# Reshaping a minibinder against the TRAM domain of a tRNA-modifying enzyme

The target was the TRAM domain of tRNA-2-methylthio-N(6)-dimethylallyladenosine synthase from *Clostridioides difficile*.

Target sequence: EINDGYKDRIVEVLVEGRSKNNENKFAGRTRQNKLVNFEGGNDDLIGKLVMVKITEPRTFSLNGILVN

Starting minibinder: SEAERQRLIAYLKREIRDLKASLPVTIKDAKAVYKALMAVAAKVPEAAKKGGGKTPDAKLYEKLKDDLQDGIDVANFKIDVIKRLTPLLAANQ

Folding the sequences together gives this model.
């Protein structure tokens, strides 16, 4: 999959809200309009740019963990 | 300031345009996954459809089911962002 090349990469994500499927995760998009779901966030990040390490590329989206 | 407002307007217009352009593609791709899922589902015993099936068809069924959910979630996320940004643009114009 094209998204498989993202594994272990750190990407910049504009945080847009909580994940609909997991209230403990947050969701946003990269500059390339890739959807990223990530752990480690909080509501104060909504509307801000954060760095996310991609741990699991998926067919339509990316999963990752917030990088401090 | 008026400069900040104009930058916000430009940002919102671009984001809404890009989301609206990408959403039909996401939906089309998810529909293709759905069609593939239904085709393989005919080959998979009902018990194996709950997970844990070991045949290649059962494993493909599980992958496509996951892919379909991924695509649906992405499409819904894009719809939600469009719904949120559209009134913000209107309020600033």
């Amino acid at each position: 999959e094209i998204n498989d090349g993202y594994k272990d990469r750190i990407v910049e994500v504009l945080v847009e809200g909580r994940s609909k499927n997991n209230e403990n995760k947050f969701a946003g998009r990269t500059r390339q309009n890739k959807l990223v779901n990530f752990e480690g966030g909080n509501d104060d990040l909504i509307g801000k740019l954060v760095m996310v390490k991609i741990t699991e590329p998926r067919t339509f989206s990316l999963n990752g963990i917030l990088v401090n | 300031s008026e400069a900040e407002r104009q930058r916000l307007i430009a940002y919102l217009k671009r984001e809404i345009r890009d989301l609206k352009a990408s959403l039909p593609v996401t939906i089309k791709d998810a529909k293709a996954v759905y069609k593939a899922l239904m085709a393989v589902a005919a080959k998979v015993p009902e018990a194996a459809k709950k997970g844990g099936g070991k045949t290649p068809d059962a494993k493909l069924y599980e992958k496509l089911k996951d892919d379909l959910q991924d695509g649906i979630d992405v499409a819904n996320f894009k719809i939600d962002v469009i719904k949120r940004l559209t009134p913000l643009l209107a309020a600033n114009q």

All structures and binding effects described here were predicted by computation, not measured.

## Side chains on helices 1 and 3

We began with V25T, in the binder's first helix, which was predicted to be harmless but no help. The starting design had no reliable docked position, and the new threonine found no lasting partner on the target. The start remained the reference, meaning the best design so far.

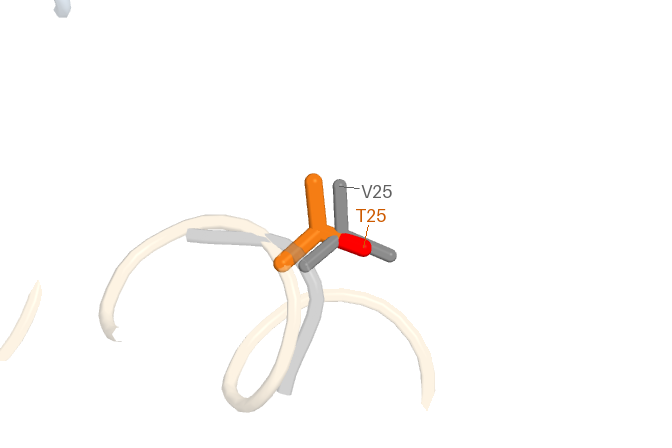
V25T is shown with no target residue near enough to draw; close-ups color the old side chain gray, the new one orange and target residues blue. The close-ups each come from a single predicted structure, whose polar contacts are dashed; the text counts only contacts that most of the models share.

With F77E, in helix 3, the modelled interaction again stayed about the same. Neither the aromatic ring nor the carboxylate gave a trustworthy complex, so we learned little about this position.

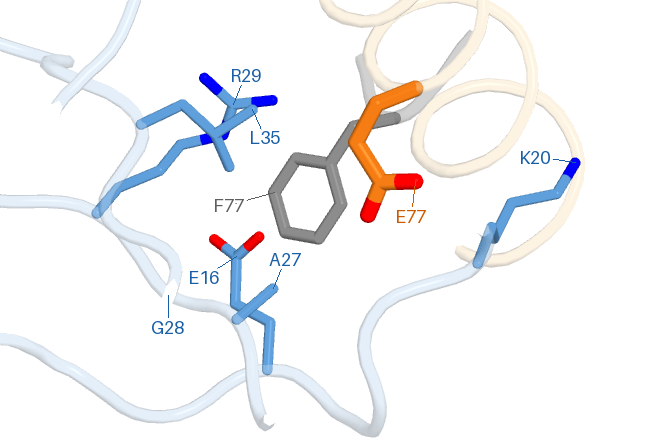
F77E is shown with target E16, K20, A27, G28, R29 and L35.

The next candidate, P87A, was expected to help greatly. The binder now had a defined place on the target, although A87 itself made no consistent contact. Proline lacks the backbone NH that helical hydrogen bonding needs, so alanine may have let the end of helix 3 form more regularly. This became the reference.

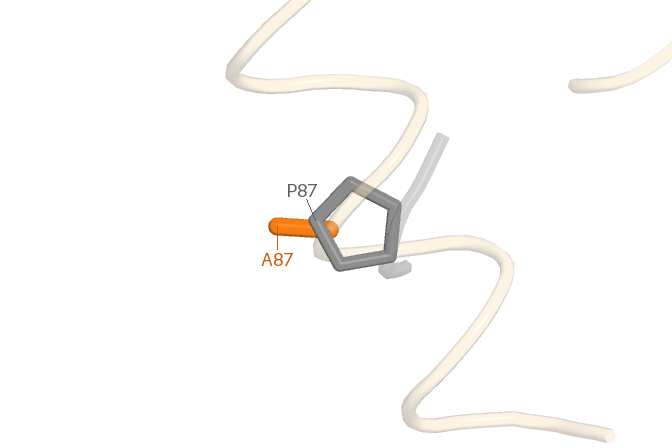
P87A is shown with no target residue in drawing range.

## Helix 3 and the target loop around F60

D70F+F77H made the modelled interaction much weaker. In the reference, binder D70 lay against target R58 and F60, formed a salt bridge with R58, and hydrogen-bonded to S61 and the backbone of T59, F60 and S61. Binder F77 rested on target E16, A27, R29 and L35. The candidate had no dependable pose, and either substitution could have been responsible.

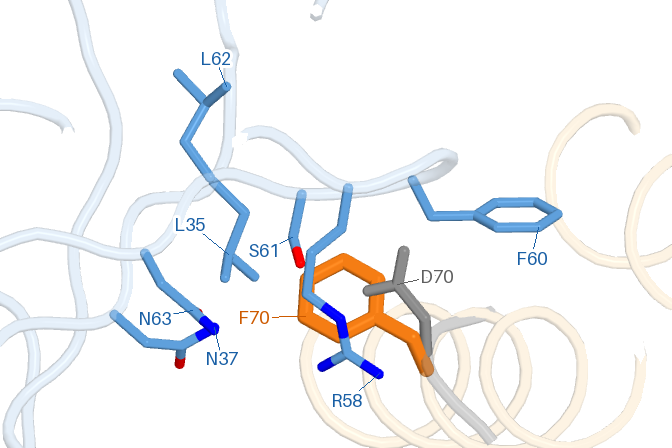
D70F is shown near target L35, R58, F60 and S61, with the variant laid onto the earlier pose.

D70F alone was also predicted to be very harmful. Docking again became uncertain, so this substitution sufficed without F77H. A phenyl ring can neither pair with arginine as a carboxylate does nor accept the loop's hydrogen bonds, which probably explained the loss.

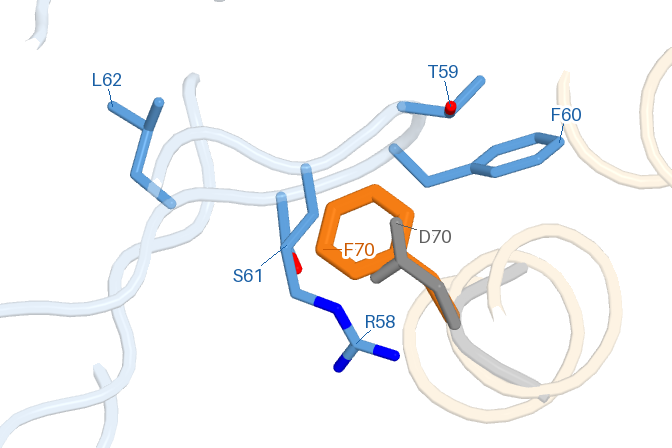
D70F is overlaid on the earlier pose beside target R58 through L62.

D70V+D73T was expected to hurt badly, and it left the binder without a credible placement. Valine removed the polar group facing the loop, while threonine replaced an aspartate that had hydrogen-bonded to target N21. The cost of D73T could not be separated out.

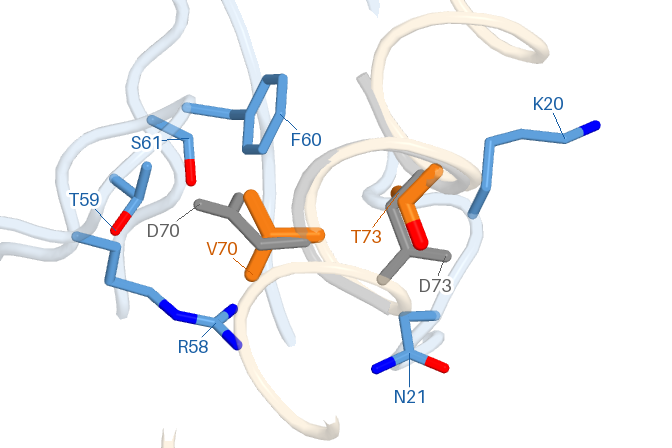
D70V+D73T is set onto the earlier pose with target K20, N21 and R58 through S61.

One helical turn beyond D70, V74Y sharply weakened the modelled interaction. Binder V74 had nestled against target L35 and F60, whereas tyrosine yielded no well-defined complex. The space there was probably too tight for a large ring.

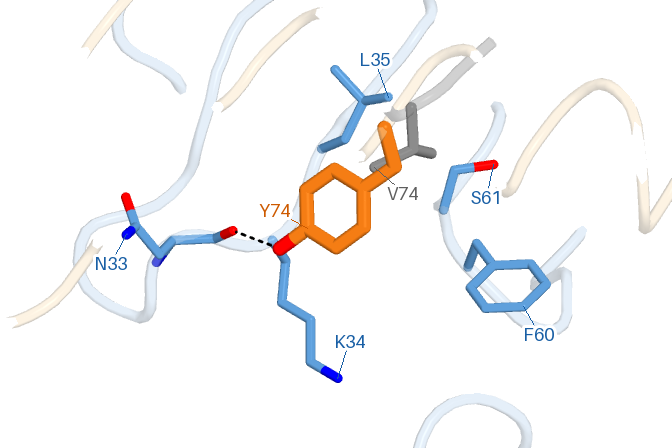
V74Y is shown with target N33, K34, L35, F60 and S61.

## Position 62 and the contacts with target N33 and R58

For E62T, in helix 3, the modelled interaction got much stronger. Neither side chain touched the target consistently, but elsewhere binder L19 came to rest on target N33, and binder R84 gained a salt bridge with target E16. The effect appeared indirect, perhaps a change in how the helices sat together. This candidate became the reference, carrying P87A and E62T.

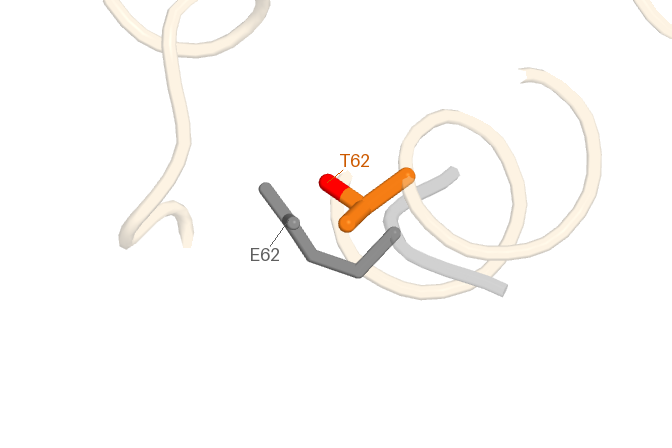
E62T is shown with no target residue close enough to include.

L19R+D70K was predicted to be highly harmful, and no reliable pose remained. It replaced the helix 1 leucine touching target N33 and put a positive charge where D70 had paired with target R58. Repulsion was a plausible contributor, though the two substitutions shared the result.

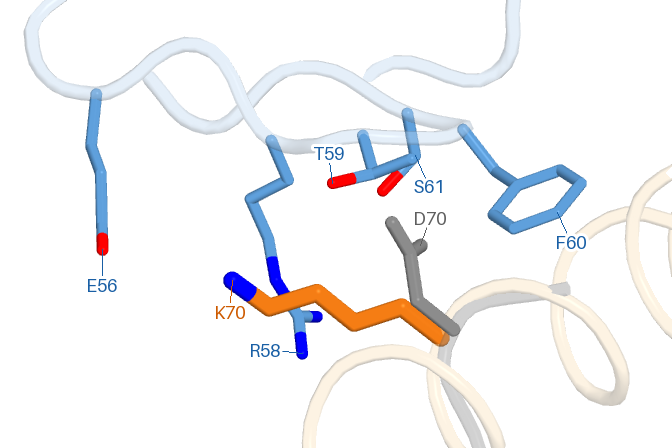
D70K is placed on the earlier pose near target E56 and R58 through S61.

T62D was expected to hurt a great deal. Position 62 still had no regular target partner, yet binder L19 lost target N33, binder V74 lost target S61, and binder F77 lost target G28. Both acidic residues had now fared much worse than threonine, suggesting that negative charge was unwelcome here, although direct contacts did not explain why.

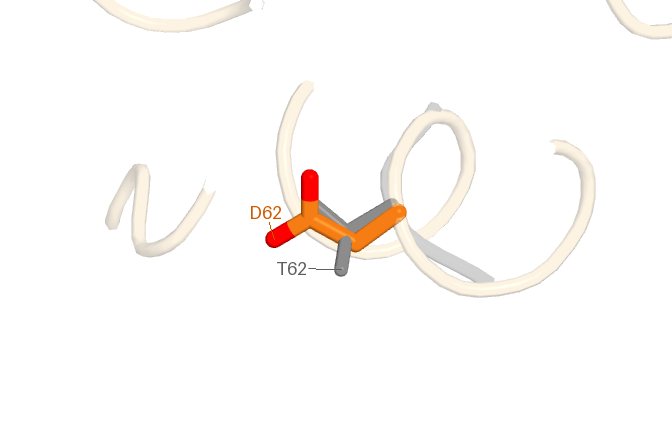
T62D is shown with the old binder laid onto the new pose and no target residue in range.

With D70S, the predicted interaction became far weaker and the docking uncertain. Serine can form hydrogen bonds, but it is short and uncharged. It probably could not both engage the target's T59 to S61 backbone and hold R58 as aspartate had.

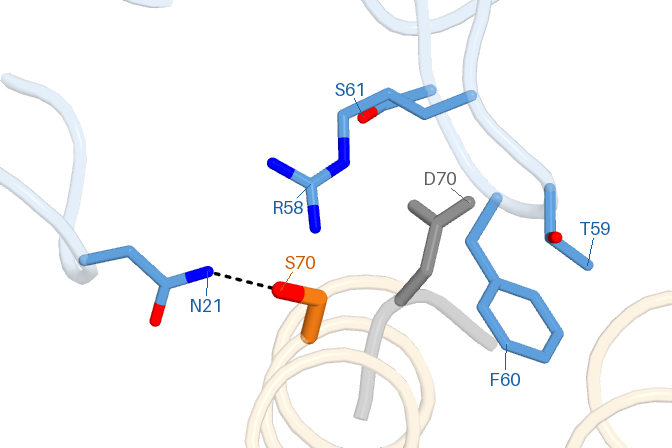
D70S is shown with target N21 and R58 through S61.

## Along helix 3, from target E16 and K20 to F60

The prediction for V81M was that it would be very harmful. Binder V81 had sat against target E16 and R29, but methionine kept no stable contact and the binder shifted. Binder E15 and D66 lost their salt bridges to target R29 and R58, respectively, and binder L19 left target N33. New contacts, from binder K63 to target R58 and binder D66 to target N21, did not compensate. The longer side chain may not have fitted the original arrangement.

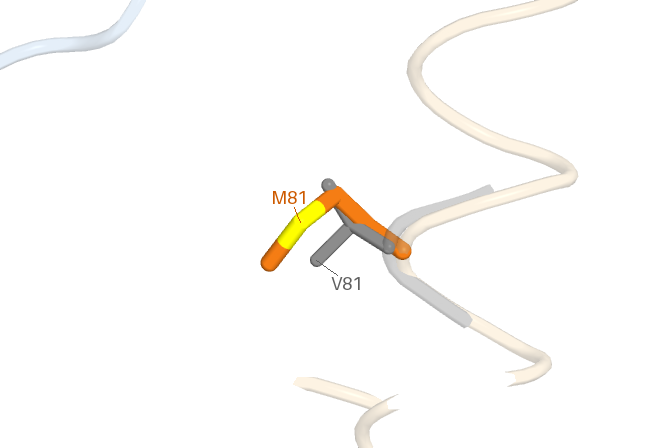
V81M is shown with the old binder overlaid on the new pose and no target residue near enough to draw.

Even the conservative D70N was expected to hurt severely, leaving no trustworthy pose. Asparagine is nearly the size of aspartate, but it lacks the charge and swaps an accepting oxygen for a donating NH2. This suggested that the target loop needed the carboxylate itself.

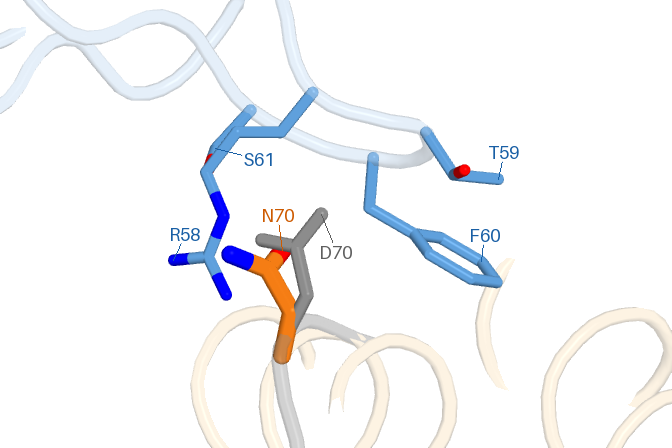
D70N is superimposed on the earlier pose with target R58 through S61.

D80H weakened the modelled interaction, though less drastically. Binder D80 had formed a salt bridge with target K20, and histidine, usually neutral, found no lasting partner. The binder shifted, gaining and losing the same contacts noted for V81M, so that charge pair may have helped hold it in register.

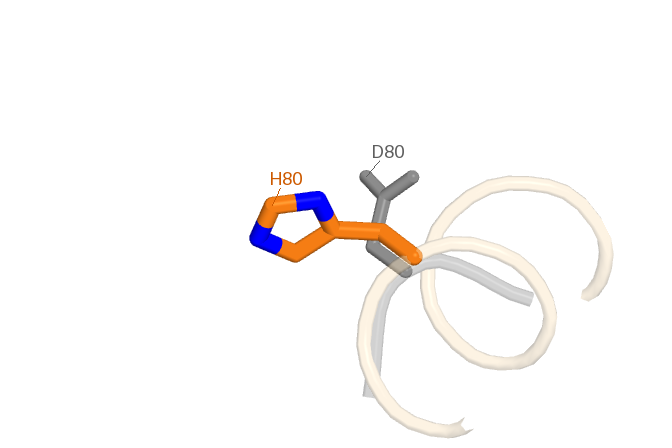
D80H is shown with the old binder placed on the new pose and no target residue in range.

G71V was predicted to be harmless, with no real gain. Glycine had only grazed target F60, and valine made fuller contact with the ring. However, binder D70 lost its salt bridge to target R58, and binder V74 lost touch with target S61. These changes may have cancelled out, and the reference stayed the same.

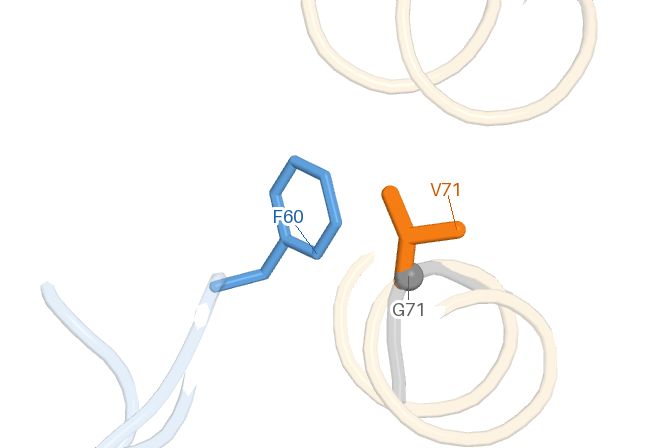
G71V is shown beside target F60.

V25T+V74T made the modelled interaction stronger and was kept. Binder T25 remained without a consistent partner. Binder T74, branched and similar in size to valine, kept target L35 and F60 but no longer touched S61, while binder A30 gained contact with target F60. V25T had been neutral earlier, but in a design with no settled pose, so neither substitution could take the credit alone.

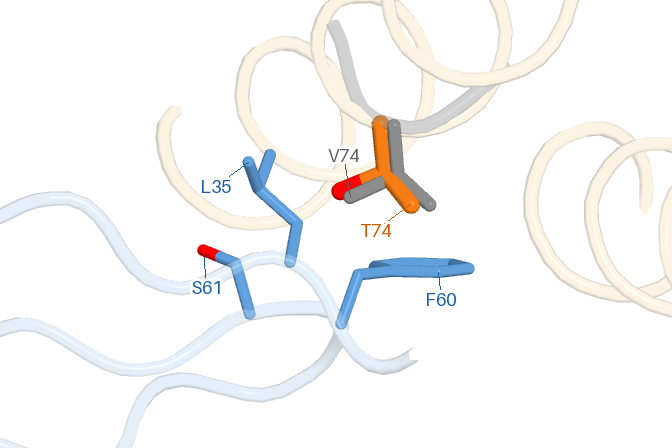
V74T is shown with target L35, F60 and S61.

## The assembled interface

The best design carried V25T+E62T+V74T+P87A. It was predicted to bind far better than the start, with a confidently modelled interface.

Final minibinder: SEAERQRLIAYLKREIRDLKASLPTTIKDAKAVYKALMAVAAKVPEAAKKGGGKTPDAKLYTKLKDDLQDGIDTANFKIDVIKRLTALLAANQ

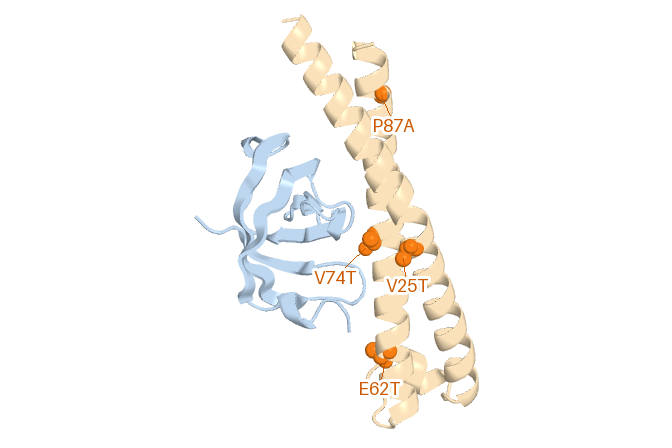
The final complex is shown with the target in pale blue, the binder in pale orange and the substituted side chains as orange spheres.

Above all, the predictions favored aspartate at binder position 70, pairing with target R58 and hydrogen-bonding to the T59 to S61 loop. Every candidate that replaced it fared far worse. Nearby, binder D66 also paired with target R58, while binder D67 and D73 hydrogen-bonded to target T59 and N21, respectively.

The models surrounded target F60 with binder D29, A30, V33 and T74. They favored compact, branched side chains at binder positions 74 and 81, with threonine or valine over tyrosine at 74 and valine over methionine at 81. Binder F77 covered the target's strand surface at E16, A27, G28, R29 and L35, and binder L19 met target N33, though neither was replaced alone in a docked design.

Complementary charges completed the predicted interface: binder D80 with target K20, binder E15 with target R29, and binder R84 with target E16. Of these, only D80 was tested, and it was preferred to histidine. Away from direct contact, the predictions favored avoiding an acidic residue at binder position 62 and proline at 87, where threonine and alanine brought the largest expected gains.